Student: The target is an SH3 domain-containing protein from Kribbella: MKAITMLRTATAVLAVGAAAMLGVGPAQAATTASDSVSVSATSATVIYDCIWKTDYGIYLFRTPTSTTADYFVGKGVLITDLGCTGPVDGRHYTDCGGGSRWVHIDGTKHGWAALSCITFQRRVVRA

The starting antibody Fv, numbered sequentially along each chain, is: VH: EVQLVESGGGLVQPGGSLRLSCAASGFTISKYVMHWVRQAPGKGLEWVAYIFPGDGSTSYADSVKGRFTISADTSKNTAYLQMNSLRAEDTAVYYCARLGEGGSLDKDDDYWGQGTLVTVSS VL: DIQMTQSPSSLSASVGDRVTITCRASQSVDSKLAWYQQKPGKAPKLLIYSASSLQSGVPSRFSGSGSGTDFTLTISSLQPEDFATYYCQQLWNVPVTFGQGTKVEIK

The two are predicted to dock like this:
Amino acid sequence: MKAITMLRTATAVLAVGAAAMLGVGPAQAATTASDSVSVSATSATVIYDCIWKTDYGIYLFRTPTSTTADYFVGKGVLITDLGCTGPVDGRHYTDCGGGSRWVHIDGTKHGWAALSCITFQRRVVRA
Amino acid sequence: EVQLVESGGGLVQPGGSLRLSCAASGFTISKYVMHWVRQAPGKGLEWVAYIFPGDGSTSYADSVKGRFTISADTSKNTAYLQMNSLRAEDTAVYYCARLGEGGSLDKDDDYWGQGTLVTVSS
Amino acid sequence: DIQMTQSPSSLSASVGDRVTITCRASQSVDSKLAWYQQKPGKAPKLLIYSASSLQSGVPSRFSGSGSGTDFTLTISSLQPEDFATYYCQQLWNVPVTFGQGTKVEIK
């Protein structure tokens, strides 16, 4: 007889997190506020931005396939992909270990960065 | 054919000023980082500055910060190095160069001018 | 700043010799290291980029190896035209820096 039954009282952590998640969810009772708020009711959409860091001094190209760059960013600089649009396929490259994937960078300096030349840092919620 | 031609070197007294030019042909300088690299007589290579004329980004070696200014005129396809408050240790051959940069994949090739001599002496 | 230290500062060799030049970076430059050849009165000429990639038009007797902080340029069989000064260079970080040079002389 070797059943080690760990009787664990599963305390519903829902009391803290679920109340916050269920009570204030973006899909609140639109039907209750529909008659007064349906014209103005909008679903809250959480928007994330992705922060990358340059591993090299890099050019930012006009498109993922272009050879024309309007900007240059030094090494070790934080750059932002607004909306975390992620990498897309584009022109083949041999620099930075090579690849064919590209990330769109937004801001004062903007354009397409070779994925192999940048390192993902974090995802942040847009205010 | 890519060519870089430096000019404007010469003899100048300490504390004086000089402007170097780098005329580029065979490519559009607004698409590339342009560098100045110098070499004192009998010494090794020392990076001086870069400019990306497309967005105006610049950087300088500590030895020249505050005294040298790199610039470009894209309508003339020419880069410049304004050198002020010159010192004896600034005596060198000055090269302009288009060096390879990370993420500039069709831009990995290297091109150098023949250099222009700057002599700082009383 | 990333210091680049070459070894040796000079060497004497005969035609046909295998020549090895080393370059050490004070911190990692990954593979963003170039090797240049310079002859008196001339601009530097790129031999090797990205640590080990042979530049177009450069003879196959030249090779590069290493990553991170320790790099090597090798000339497998020295030719008369190879007597020159050799520099390593990093483009990993600003300021761009060069090694102090290695002069290869005829024995």

Tutor: All structures and effects here come from a structure prediction model rather than measurement, so real binding may differ.

Student: What does VL K32Y do?

Tutor: It is predicted to bind worse, so the starting design remains the current lead. VL K32 rests against target Y56. Tyrosine trades a flexible, positive side chain for a bulky ring, but the variant has no reliable pose to show its new contacts.

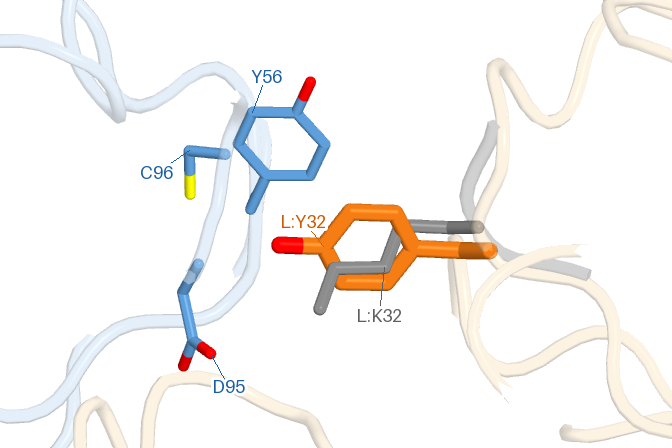
VL K32Y, with the old side chain gray, the new one orange, and target Y56, D95 and C96 blue. In every panel, a dashed line is a polar contact in that particular model; some don't hold up in repeat predictions, and the text doesn't count them.

Student: What about VH F52Y+S57G?

Tutor: Predicted binding is weaker. VH F52 in CDR-H2 sits against target Y59, D70, Y71 and F72, while VH S57 hydrogen-bonds to target K109. Glycine cannot make that side-chain bond, but the new pose is uncertain and neither substitution can be blamed alone.

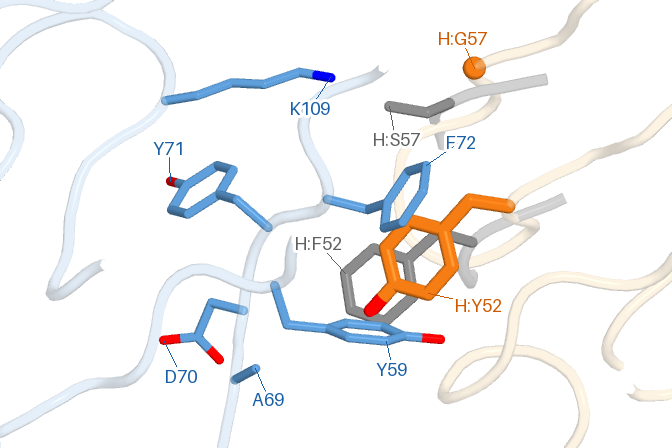
VH F52Y+S57G beside target Y59, D70, Y71, F72 and K109.

Student: And VH S30T+Y50L?

Tutor: By the model, this variant is less likely to bind. VH S30 only grazes target A69, whereas VH Y50 lies against target F72. Losing that aromatic pairing may matter, though the substitutions come together and their new contacts are unclear.

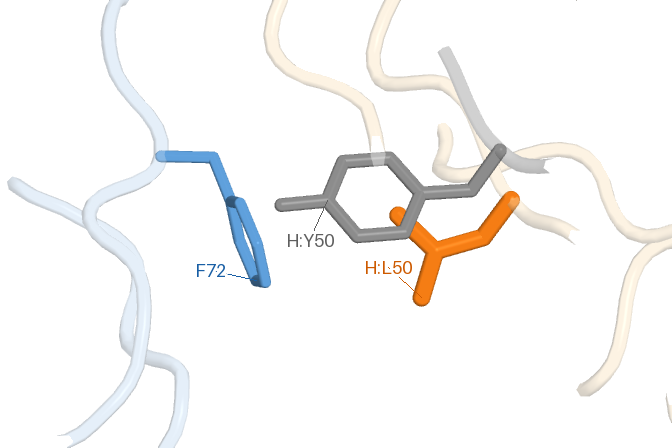
VH Y50L beside target F72.

Student: How does VH F52K+D106E fare?

Tutor: It is predicted to bind worse. VH D106 in CDR-H3 hardly reaches target R91, while lysine would bring a charge into the largely aromatic patch around VH F52. That could be costly, but no dependable pose confirms it.

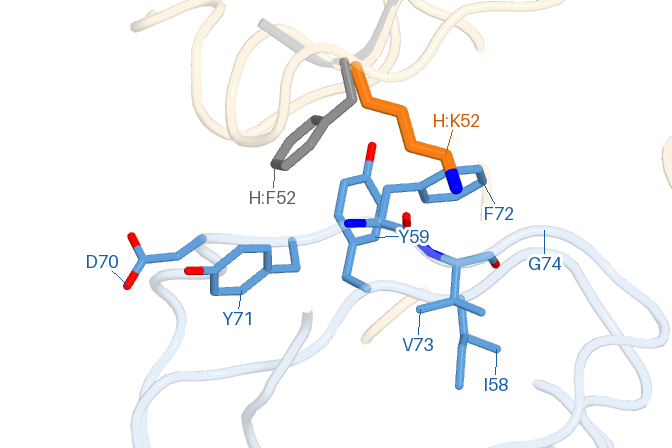
VH F52K overlaid on the earlier pose, with target Y59, D70, Y71 and F72.

Student: What happens with VL W92Y?

Tutor: Predicted binding is much stronger, and this becomes the current lead. Both rings at this CDR-L3 position contact target Y56 and K75, but the pose shifts. The smaller ring may let the Fv settle more favorably, though its contacts alone don't explain the gain.

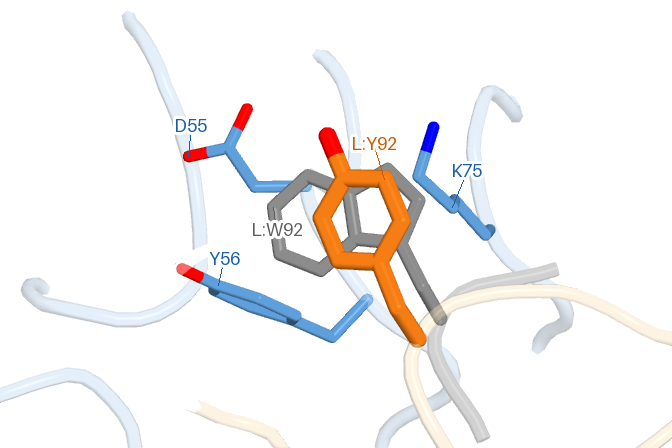
VL W92Y with target D55, Y56 and K75.

Student: What does VL K32Y do in this background?

Tutor: The model makes it far less likely to bind. In the current lead, VL K32 touches target Y56 and also forms a salt bridge with target D95. The variant cannot be placed with confidence, but a neutral tyrosine would forfeit that charge pairing.

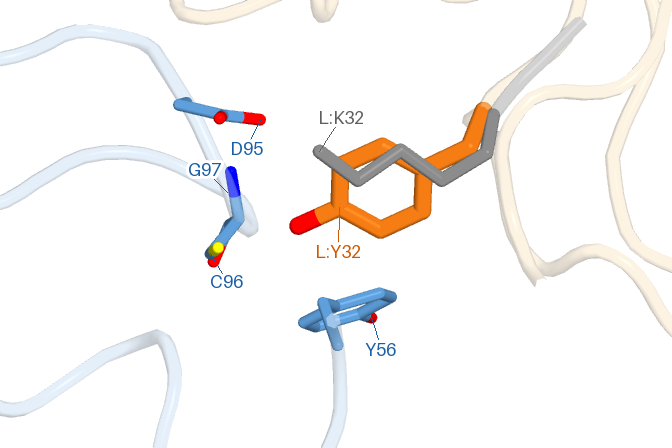
VL K32Y overlaid on the earlier pose, near target Y56 and D95.

Student: How about VH V33I?

Tutor: It is predicted to bind much worse. Like valine, isoleucine at this CDR-H1 position contacts target Y59 and F72 and makes a backbone hydrogen bond to that tyrosine. The pose shifts, however, suggesting little room for an extra methyl group.

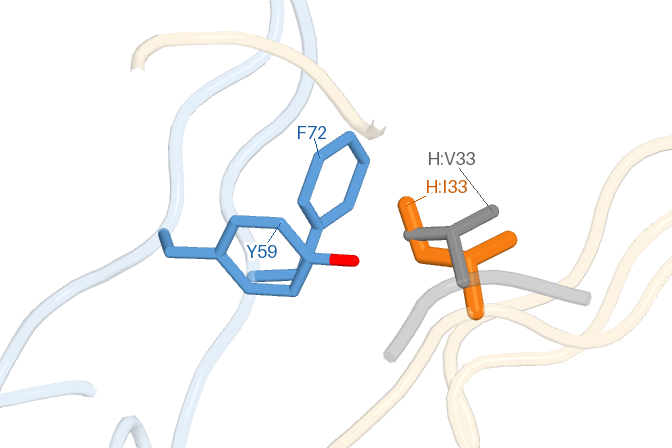
VH V33I with target Y59 and F72.

Student: And VH D55N+G103R?

Tutor: Predicted binding is far weaker. VH D55 leans on target Y71, hydrogen-bonds to the target F72 backbone and forms a salt bridge with target K109. VH G103 skims the target around Y59, D95 and C117. Asparagine removes a charge and arginine may crowd the surface, but with no trustworthy pose either could be responsible.

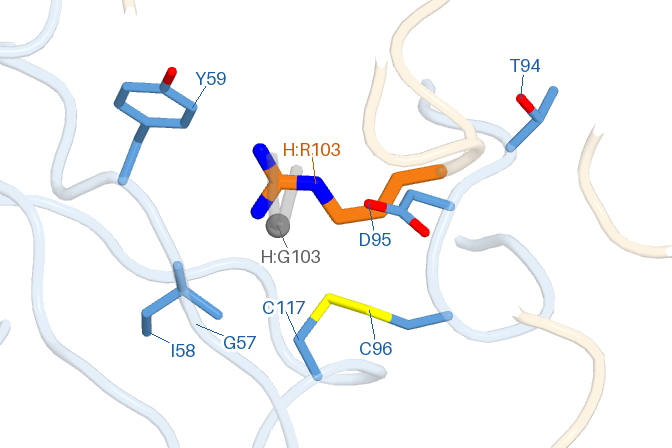
VH G103R overlaid on the earlier pose, near target Y59, T94, D95 and C117.

Student: What comes of VH S104M?

Tutor: It is predicted to bind better and joins VL W92Y in the current lead. Serine at this CDR-H3 position touches target W102. Methionine instead reaches target F61, Y93, D95 and A114, and its backbone hydrogen-bonds to target R91. Its long, flexible, nonpolar side chain plausibly fills space that serine leaves empty.

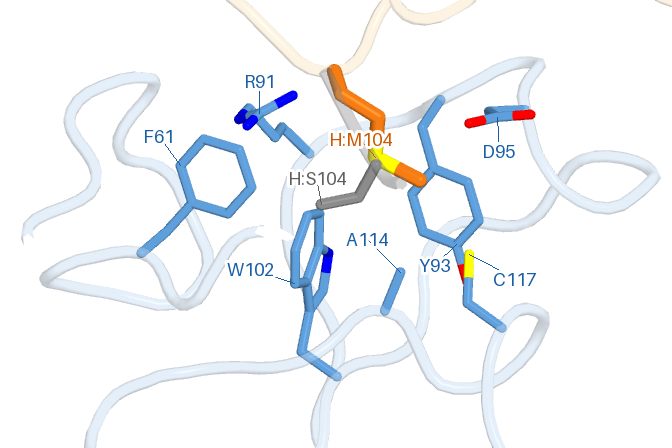
VH S104M among target F61, R91, Y93, D95, W102 and A114.

Student: What about VH E101I + VL V96Y?

Tutor: The model finds this variant more likely to bind, and both substitutions are carried forward. VH I101 keeps the contact with target Y59 while removing a negative charge near target D95, which probably relieves repulsion. VL position 96 has no consistent target contact before or after, and VL Y92 gains a hydrogen bond to target K75. The credit cannot be divided between the substitutions.

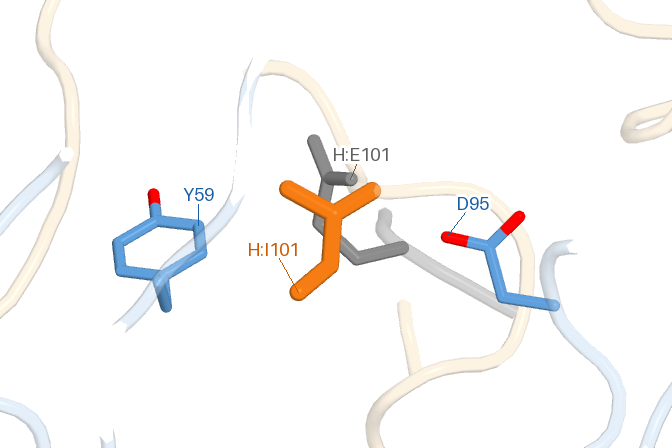
VH E101I with target Y59 and D95.

Student: What does VH D55N do by itself?

Tutor: Predicted binding becomes much weaker. Asparagine retains the contact with target Y71 and the bond to the target F72 backbone, but loses the salt bridge to target K109. Nearby VH S57 also loses its hydrogen bonds to target F72 and K109. Since the shape hardly changes, the negative charge appears to anchor this part of CDR-H2.

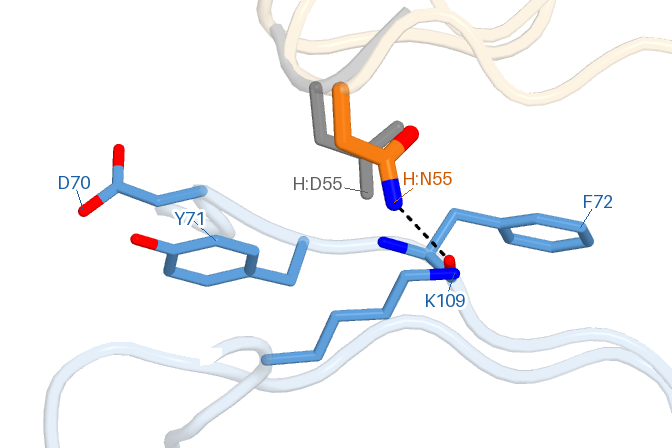
VH D55N beside target Y71, F72 and K109.

Student: And VL K32V?

Tutor: It is far less likely to bind, by the model. Valine still meets target Y56, but the salt bridge to target D95 disappears and the pose shifts. VH M104 loses its bond to target R91 and its contact with target Y93, although the VH L105 backbone gains a bond to target D95. Together with the tyrosine variants, this suggests that packing cannot replace the positive charge.

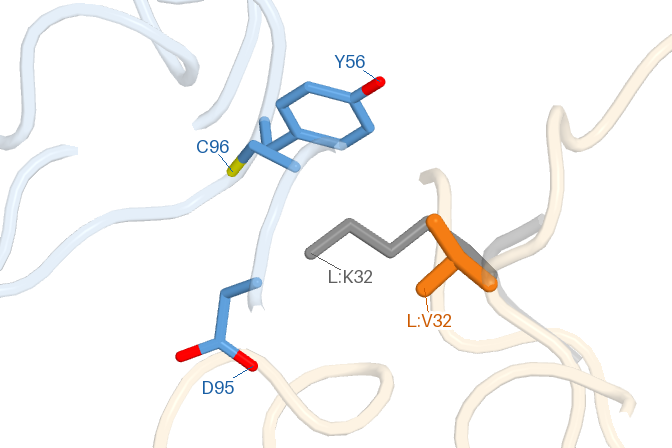
VL K32V near target Y56, D95 and C96.

Student: How does VH V33I fare in the current lead?

Tutor: Again, it is predicted to bind much worse. Its own contacts with target Y59 and F72 persist, but VH I101 no longer rests on target Y59. The larger side chain seems to disturb the fit around it.

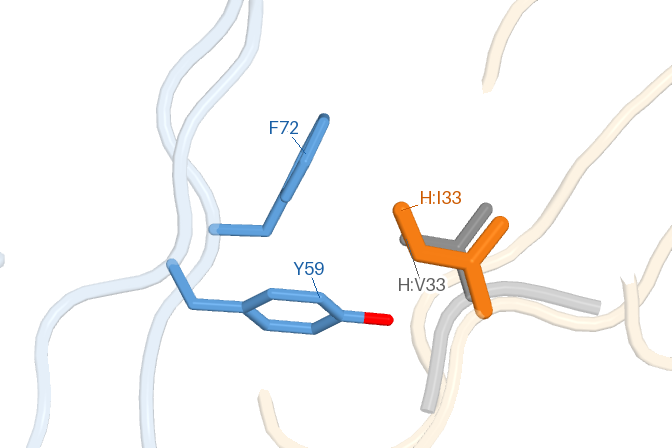
VH V33I beside target Y59 and F72.

Student: What about VH Y50L alone?

Tutor: Predicted binding is far weaker. Tyrosine lies against target F72, whereas leucine makes no lasting contact with the target. Being hydrophobic is apparently not enough without the ring's reach and flat face.

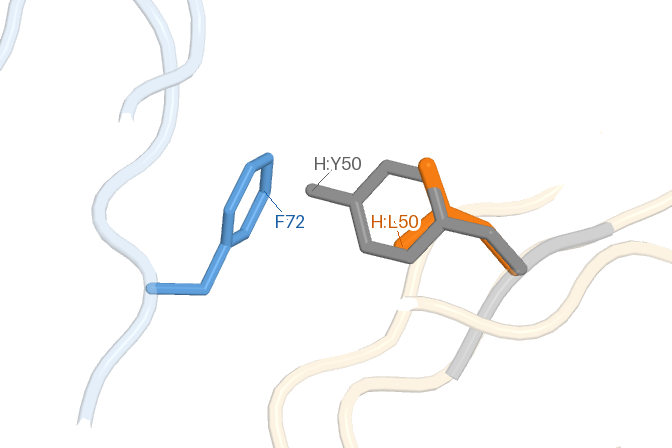
VH Y50L with target F72.

Student: What happens with VL D30P?

Tutor: The variant is less likely to bind, by the model. This CDR-L1 aspartate both touches and hydrogen-bonds to target Y56, which proline merely brushes. VL Y92 also loses its bond to target K75, so the cost may come from losing both polar interactions.

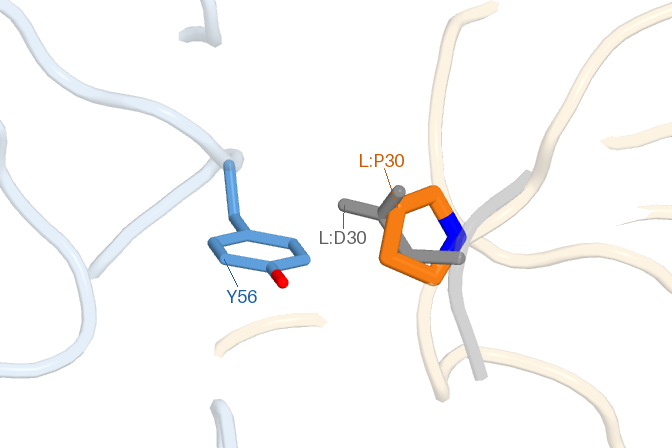
VL D30P beside target Y56.

Student: And VH M104I?

Tutor: It is predicted to bind worse. Methionine's close packing and backbone bond give way to glancing contacts with target Y59, F61, R91, Y93 and D95. Isoleucine is also nonpolar, but it is shorter and branched, and like serine it probably lacks the reach.

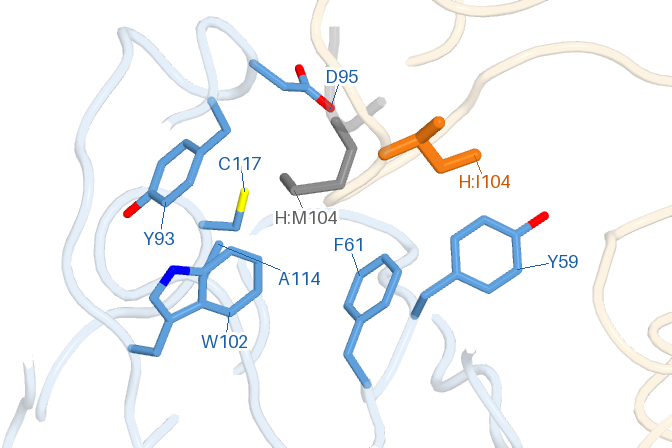
VH M104I among target Y59, F61, Y93, D95 and A114.

Student: Which design comes out best overall?

Tutor: The one carrying VH E101I+S104M and VL W92Y+V96Y, which is predicted to bind far better than the start and has a confidently modelled interface: VH: EVQLVESGGGLVQPGGSLRLSCAASGFTISKYVMHWVRQAPGKGLEWVAYIFPGDGSTSYADSVKGRFTISADTSKNTAYLQMNSLRAEDTAVYYCARLGIGGMLDKDDDYWGQGTLVTVSS VL: DIQMTQSPSSLSASVGDRVTITCRASQSVDSKLAWYQQKPGKAPKLLIYSASSLQSGVPSRFSGSGSGTDFTLTISSLQPEDFATYYCQQLYNVPYTFGQGTKVEIK

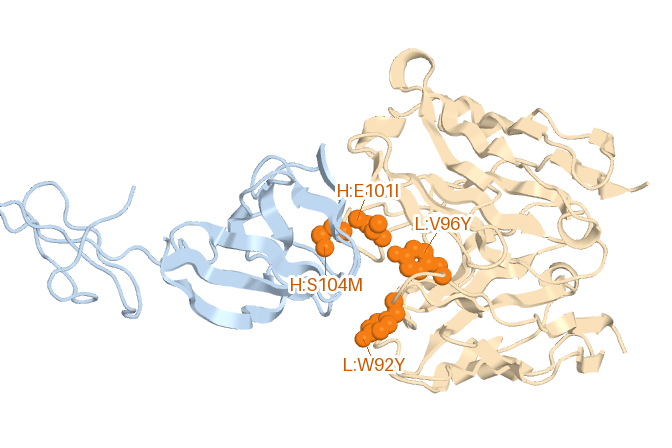
The whole final complex, with the target pale blue, the binder pale orange and side chains that differ from the start as orange spheres.

Student: So what does this target want from a binder?

Tutor: The predictions favor a close fit around target Y59 and F72, with aromatic rings at VH 50 and 52 and a compact valine at VH 33. They also favor matched charges: VH D55 facing target K109, supported by the VH S57 hydroxyl, and VL K32 facing target D95.

In CDR-H3, they favor a long, flexible methionine at VH 104 reaching toward target F61 and Y93. An uncharged isoleucine at VH 101 also looks suitable, though it appears only alongside VL V96Y. Around target Y56 and K75, they prefer tyrosine to tryptophan at VL 92, and a hydrogen-bonding aspartate to proline at VL 30.

By the model, the changes to avoid are neutralizing either of those salt bridges, removing the ring at VH 50, enlarging VH 33, and putting a shorter, branched side chain at VH 104.